Engineer: The target is ferredoxin, with this sequence: MAGENLTGQQAISEQAQQSAKKYQILHDRPNCIGCAACAAVAPDFWTMHEDGKSDIVGCKKRDDEWEELDIEEKDFQVNKEAADSCPVNVIHIVNKETGEKII

The starting design is a 68-residue minibinder: SSDEEIAAMAREMAERQMDIIERRPDITKEEALAMDRRTAEKFPEGTFIRKKKEEAARSFAELIRERS

Predicted complex (target, then binder):
């Protein structure tokens, strides 16, 4: 019975996918100046909104308008470069396993 | 002209940058300028975004001098 195992298989897949996302990107969007460098450096993860600020593609937006996205290790370097491009330091990356604030 | 449009956008970005940096002591104006210059260098010479980023860095440097 393959059908009765589908719910268990989906739960395992979601847990494995969540475990693989070792880093979290945080975006202090209220203080973004709209330089567009993050979107140019990492277009798969950053896009420009009509209000002139950038957004993380697929993010969770908090009540304080900060944005969050959990990412896998393979996506760390390009987002680190996006964060390094921000002259007002509004893009942060945290190692979720250690709690280390990398930027 | 498009050069004038780039300069106007760059000045506006630099003024926003200055306003934020002055309210946030966790990064200095000099650090922000260095990041602007490093960021510009990531884009190929002659591209629109490289020229725009270079103008923004120049405008921010001018604001630092004006407010010193």

Where does it sit?

Analyst: All structures and binding outcomes here are computed predictions, with nothing measured in an assay. The binder's first helix lies against target N31, I33, C35, P87 and V88. Its second meets target S85 and P87, while binder F43, in a loop, and I49, in the third helix, cover target A40. Much of the site is loop, offering nonpolar side chains and exposed backbone.

Engineer: Quick sanity check on I20V with K42S: gain, loss, or wash?

Analyst: A predicted loss, so the starting design remains the reference, our best so far. Binder I20 rests against target N31, I33 and V88, and binder K42 grazes target E81 and D84. With both shortened, the binder has no reliable placement, and this design cannot separate their effects.

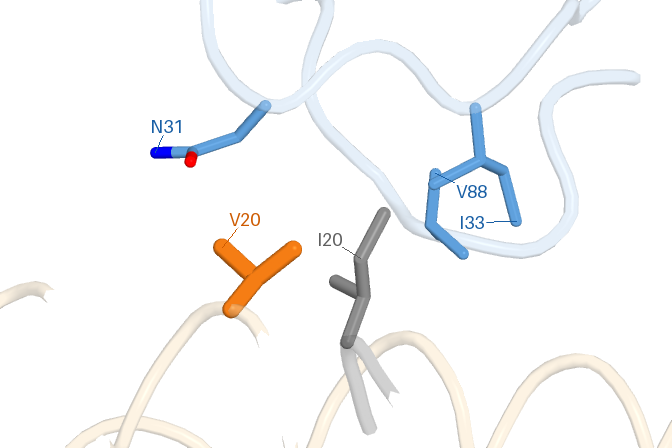
I20V beside target N31, I33 and V88, with the old side chain gray, the new one orange and target residues blue. These views use one predicted model apiece and draw its polar contacts as dashes; the discussion ignores those that don't recur across predictions.

Engineer: What's M35D likely to do to binding?

Analyst: Likely diminish it. Binder M35, in the second helix, lies against target P87, and the aspartate design has no dependable pose. A short, charged side chain is probably a poor cover for proline's nonpolar ring.

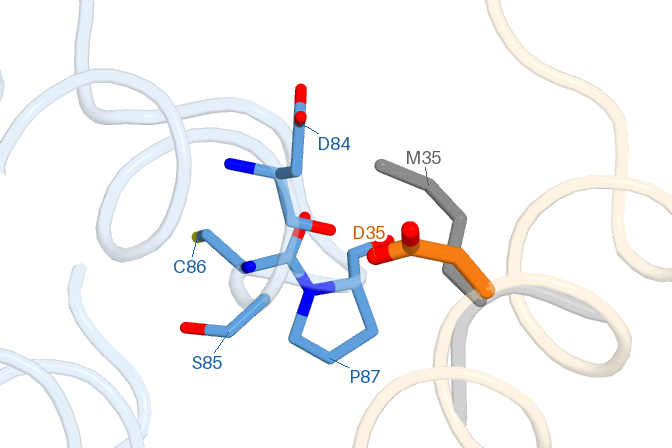
M35D laid onto the reference pose, with target D84, S85, C86 and P87.

Engineer: What's the binding verdict on K42N?

Analyst: Unfavorable: weaker predicted binding. The second-helix lysine only skims target E81 and D84, yet with asparagine the placement is uncertain. Both replacements here remove a positive charge, so attraction to those acids may matter even without close contact.

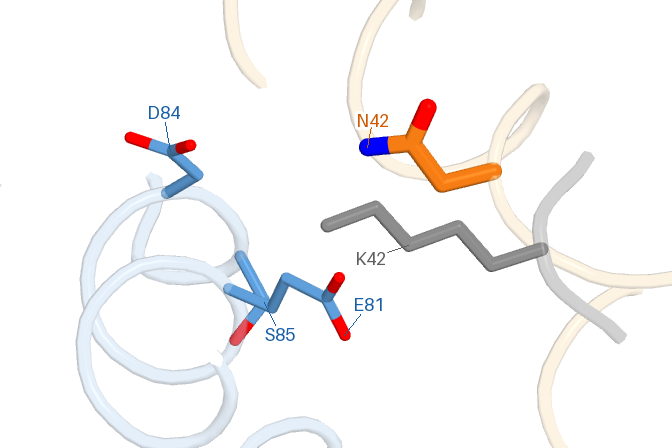
K42N with target E81, D84 and S85.

Engineer: Is R23M a gain, a loss, or a wash?

Analyst: A computed loss. Binder R23, in the first helix, brushes target N31, and the methionine design cannot be placed with confidence. Methionine lacks arginine's charge and hydrogen-bond donors, though so faint a contact explains little.

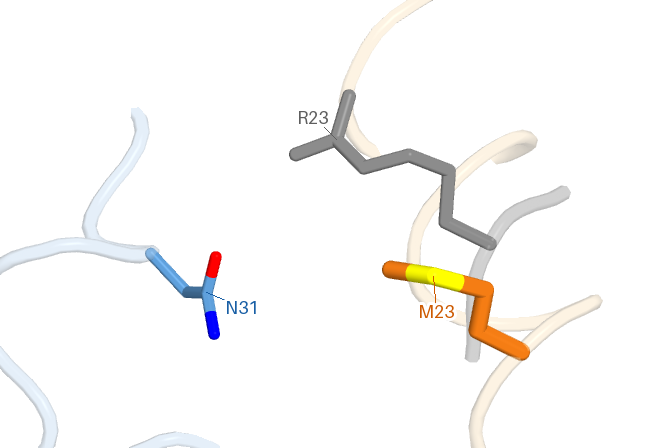
R23M with target N31.

Engineer: What are A32S and K53H together likely to do?

Analyst: Likely enhance binding, and this design becomes the reference. In the second helix, A32 hardly reaches target P87, whereas serine hydrogen-bonds to its backbone. In the third, histidine settles against target C35 and A37, which lysine only grazes. Binder K52 also gains a hydrogen bond to the target's C35 backbone, while binder Q17 and D36 lose their packing against target P87. Either substitution, or both, could supply the gain.

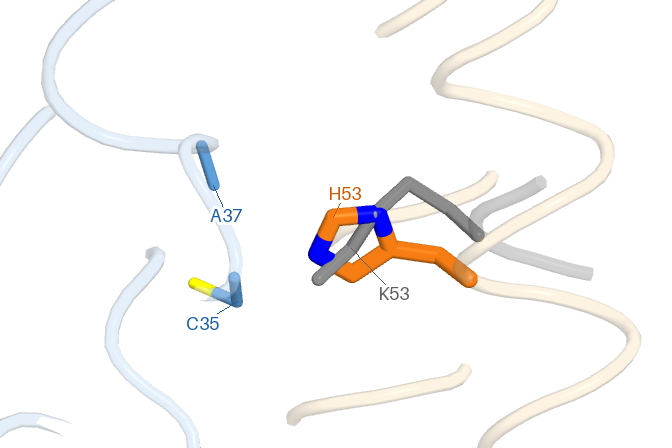
K53H with target C35 and A37.

Engineer: What's the verdict on D36N?

Analyst: Indifferent: no real change in predicted binding, so D36 stays. Acid and amide alike merely brush target P87 from the second helix, suggesting that this charge matters little.

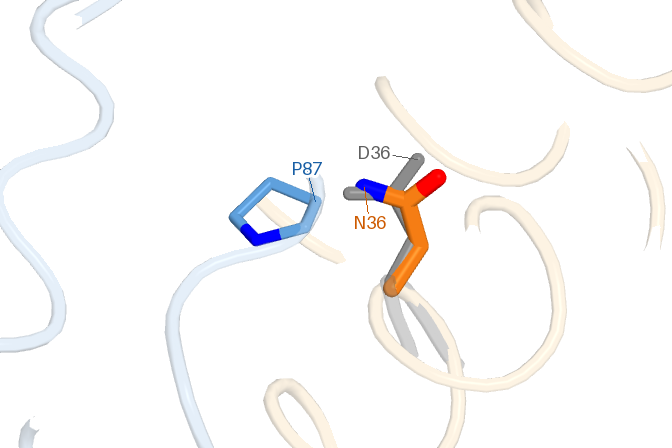
D36N with target P87.

Engineer: Quick check on I20V alone: gain, loss, or wash?

Analyst: A large predicted gain, making this the reference. Valine sits against target N31 and V88 just as isoleucine does, so the contacts don't explain it. Perhaps the smaller branched side chain lets the first helix seat more comfortably. The earlier design with V20 also carries K42S and lacks S32 and H53, so a loss for a pair need not condemn both substitutions.

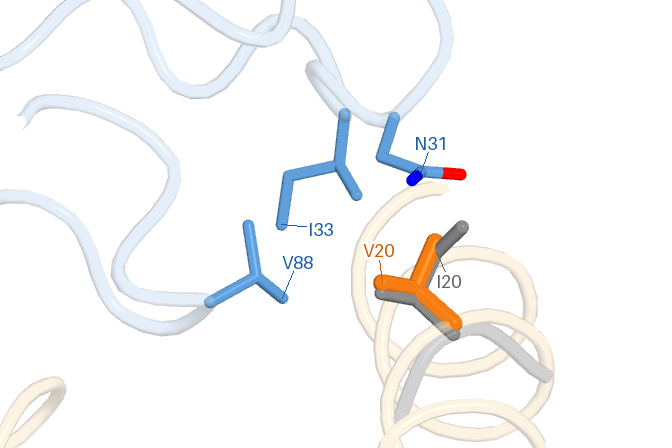
I20V with target N31, I33 and V88.

Engineer: What are R23V and F43Y likely to do?

Analyst: Likely diminish binding greatly. In the reference, binder R23 hydrogen-bonds to target N31, and binder F43 covers target A40 and V41. The new design has no trustworthy pose. Valine's side chain cannot make that bond, and tyrosine may push a hydroxyl onto a nonpolar patch, but neither can be singled out.

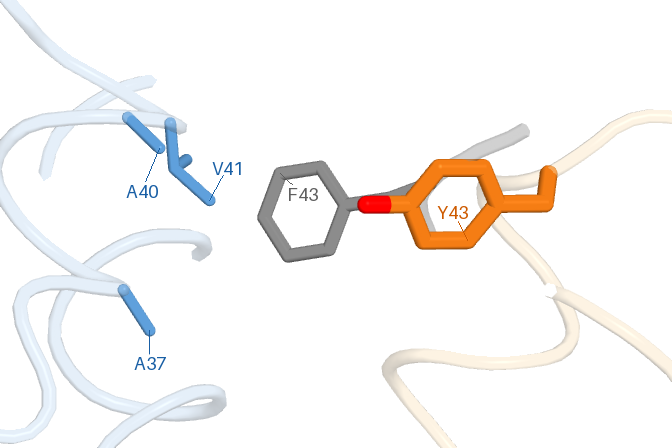
F43Y laid onto the reference pose, with target A37, A40 and V41.

Engineer: What's the binding verdict on M13N with F43L?

Analyst: Unfavorable: weaker modelled binding. First-helix M13 lies across target I33 and C35, while asparagine only skims them and G34. Leucine keeps target A40 but gives up V41. Elsewhere, binder Q17, D26 and M35 gain contacts with target P87, N89 and D84 respectively, and binder I49 and H53 lose target A36 and C35. Reduced nonpolar coverage is a plausible cause, from either substitution or both.

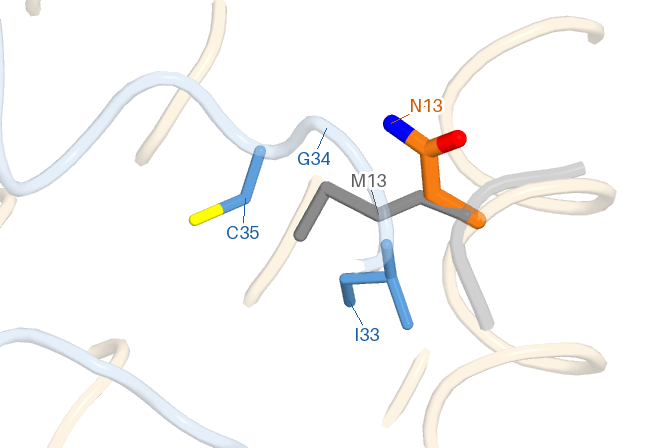
M13N with target I33, G34 and C35.

Engineer: H53A: gain, loss, or wash?

Analyst: A predicted loss. Histidine rests on target C35 and A37, and alanine makes no lasting contact. Binder K52 also loses its bond to the target's C35 backbone, although binder K42 gains one to the backbone of target E81, and binder I49 shifts from target A36 to A40. The ring's reach seems useful, though this doesn't establish how it compares with the original lysine.

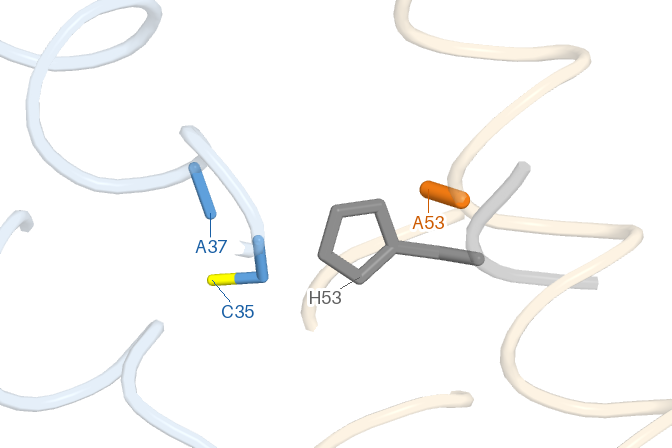
H53A with target C35 and A37.

Engineer: What's M35K likely to do to binding?

Analyst: Likely enhance it, and K35 joins the reference. Lysine preserves methionine's packing against target P87 and adds hydrogen bonds to target N89 and the backbone of D84 and C86. Its hydrocarbon stem apparently covers the proline while its amine donates to nearby oxygens, and aspartate is suited to neither job. Binder Q17 regains target P87. In exchange, binder T39 loses its bond to target S85, and binder I49 and H53 slip off target A36 and C35.

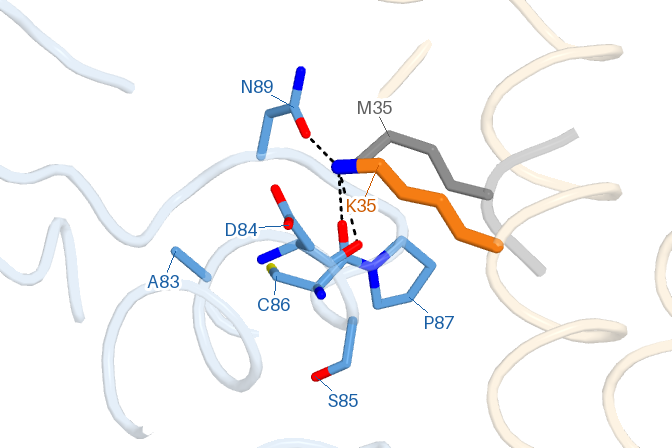
M35K with target A83, D84, S85, C86, P87 and N89.

Engineer: What's the verdict on I21V with T39N?

Analyst: Indifferent: no real change is predicted, and neither is kept. In the first helix, valine only grazes target P87 and V88, where isoleucine leans on V88. In the second, asparagine keeps threonine's contact with target A37 and bonds to the S85 backbone. Binder D26 gains a backbone hydrogen bond to target N89, while binder Q17 leaves target P87. The effects may cancel, or each may be small.

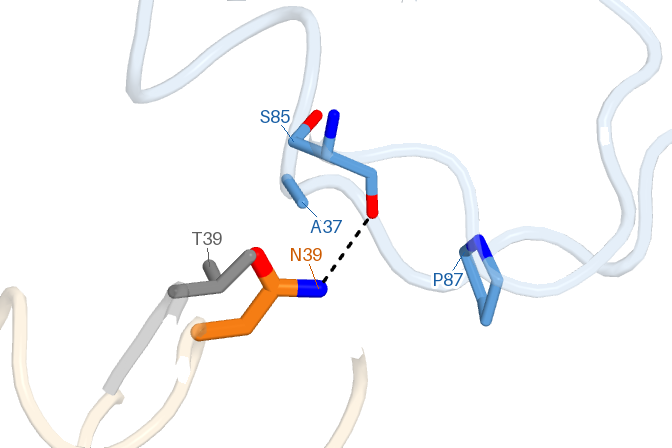
T39N with target A37, S85 and P87.

Engineer: Quick sanity check on K52L: gain, loss, or wash?

Analyst: A computed wash, so K52 stays. In this reference the third-helix lysine only brushes target C35 and A36, and leucine brushes C35. Binder T39, I49 and H53 recover target S85, A36 and C35 respectively, while binder Q17 loses target P87. Extra contacts need not mean stronger predicted binding.

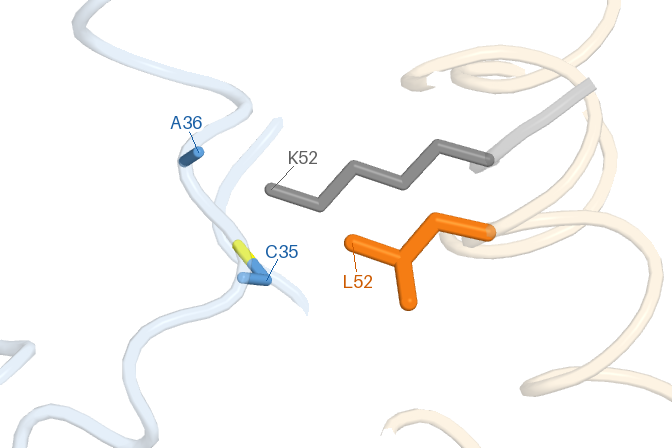
K52L with target C35 and A36.

Engineer: What's D26E likely to do?

Analyst: Likely nothing, and the reference stands. This binder loop residue skims target N89, and the longer glutamate also skims H92. Binder I27 gains packing against target V88, while binder R24 loses a hydrogen bond to the target's N89 backbone. Keeping the same charge at the rim probably changes little.

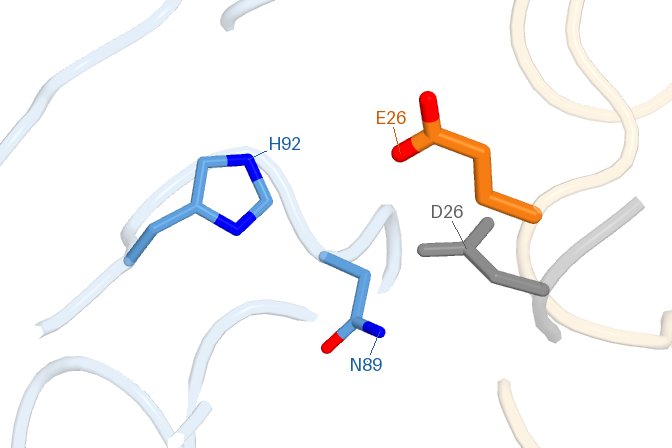
D26E with target N89 and H92.

Engineer: What's the binding verdict on S59A?

Analyst: Indifferent: no real change is expected, so S59 stays. Neither side chain keeps contact with the target from this third-helix position, which probably explains it.

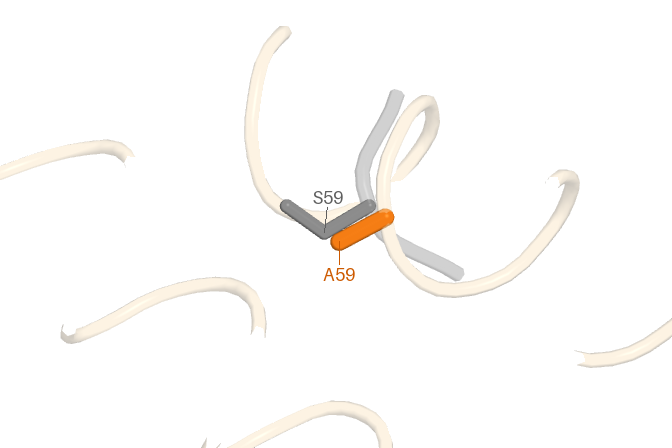
S59A, with no target residue close enough to draw.

Engineer: Is I21W a gain, a loss, or a wash?

Analyst: A large predicted loss. Isoleucine fits against target V88, but tryptophan finds no stable contact, and binder R24 loses its bond to the V88 backbone. Binder T39 and H53 regain target S85 and C35 without making up for it. Since the smaller valine is tolerated, at least alongside T39N, excess bulk is the likely problem.

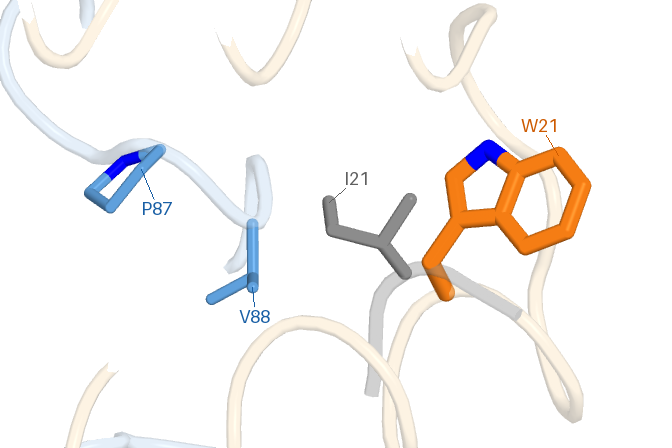
I21W with target P87 and V88.

Engineer: What's I49D likely to do to binding?

Analyst: Likely nothing, so I49 stays. Isoleucine rests on target A40, and aspartate has no persistent contact. That packing appears dispensable, perhaps because binder F43 also covers target A40.

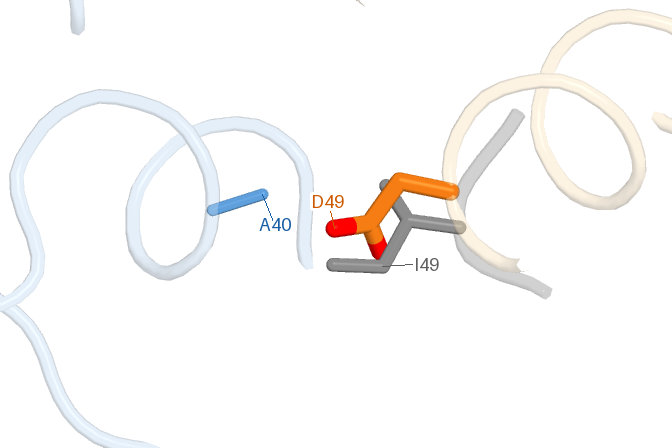
I49D with target A40.

Engineer: Which design comes out best overall?

Analyst: The one carrying I20V, A32S, M35K and K53H, predicted to bind far better than the start and with a confidently modelled interface: SSDEEIAAMAREMAERQMDVIERRPDITKEESLAKDRRTAEKFPEGTFIRKKHEEAARSFAELIRERS

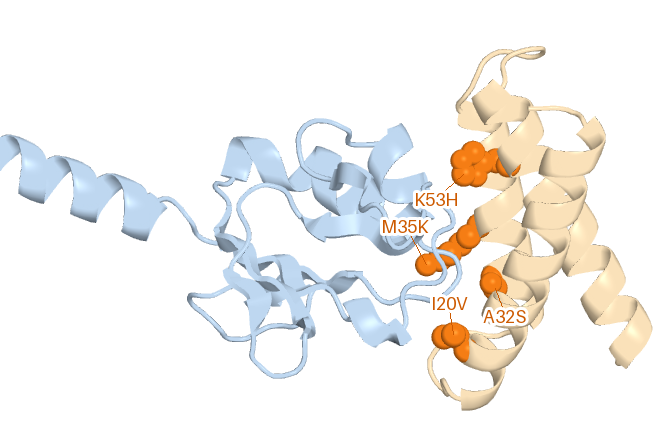
The final complex, with the target pale blue, the binder pale orange and side chains that differ from the start as orange spheres.

Engineer: What does this target want from a binder?

Analyst: The predictions favor compact nonpolar side chains against target V88, with valine at binder position 20 and isoleucine at 21. They also favor hydrogen-bond donors facing the nearby target backbone: binder K35 reaches target D84 and C86 while covering P87, and binder S32 bonds to P87, though its separate contribution is unknown.

Around these, the best design has binder arginines R16, R23 and R24 bonding to target I33, N31 and the V88 and N89 backbone respectively, with R24 also forming a salt bridge to target D28. Binder M13 covers target I33 and C35, and the rings of binder F43 and H53 cover target A40 and A37. The evidence for M13 and F43 comes from paired substitutions, and that for R16 and R24 from contacts alone.

On the binder, the predictions disfavor great bulk at 21, a short acid at 35, trimming 53 to alanine, and giving up the long, positive side chains at 23 and 42. They are indifferent to the substitutions tried at 26, 36, 49, 52 and 59.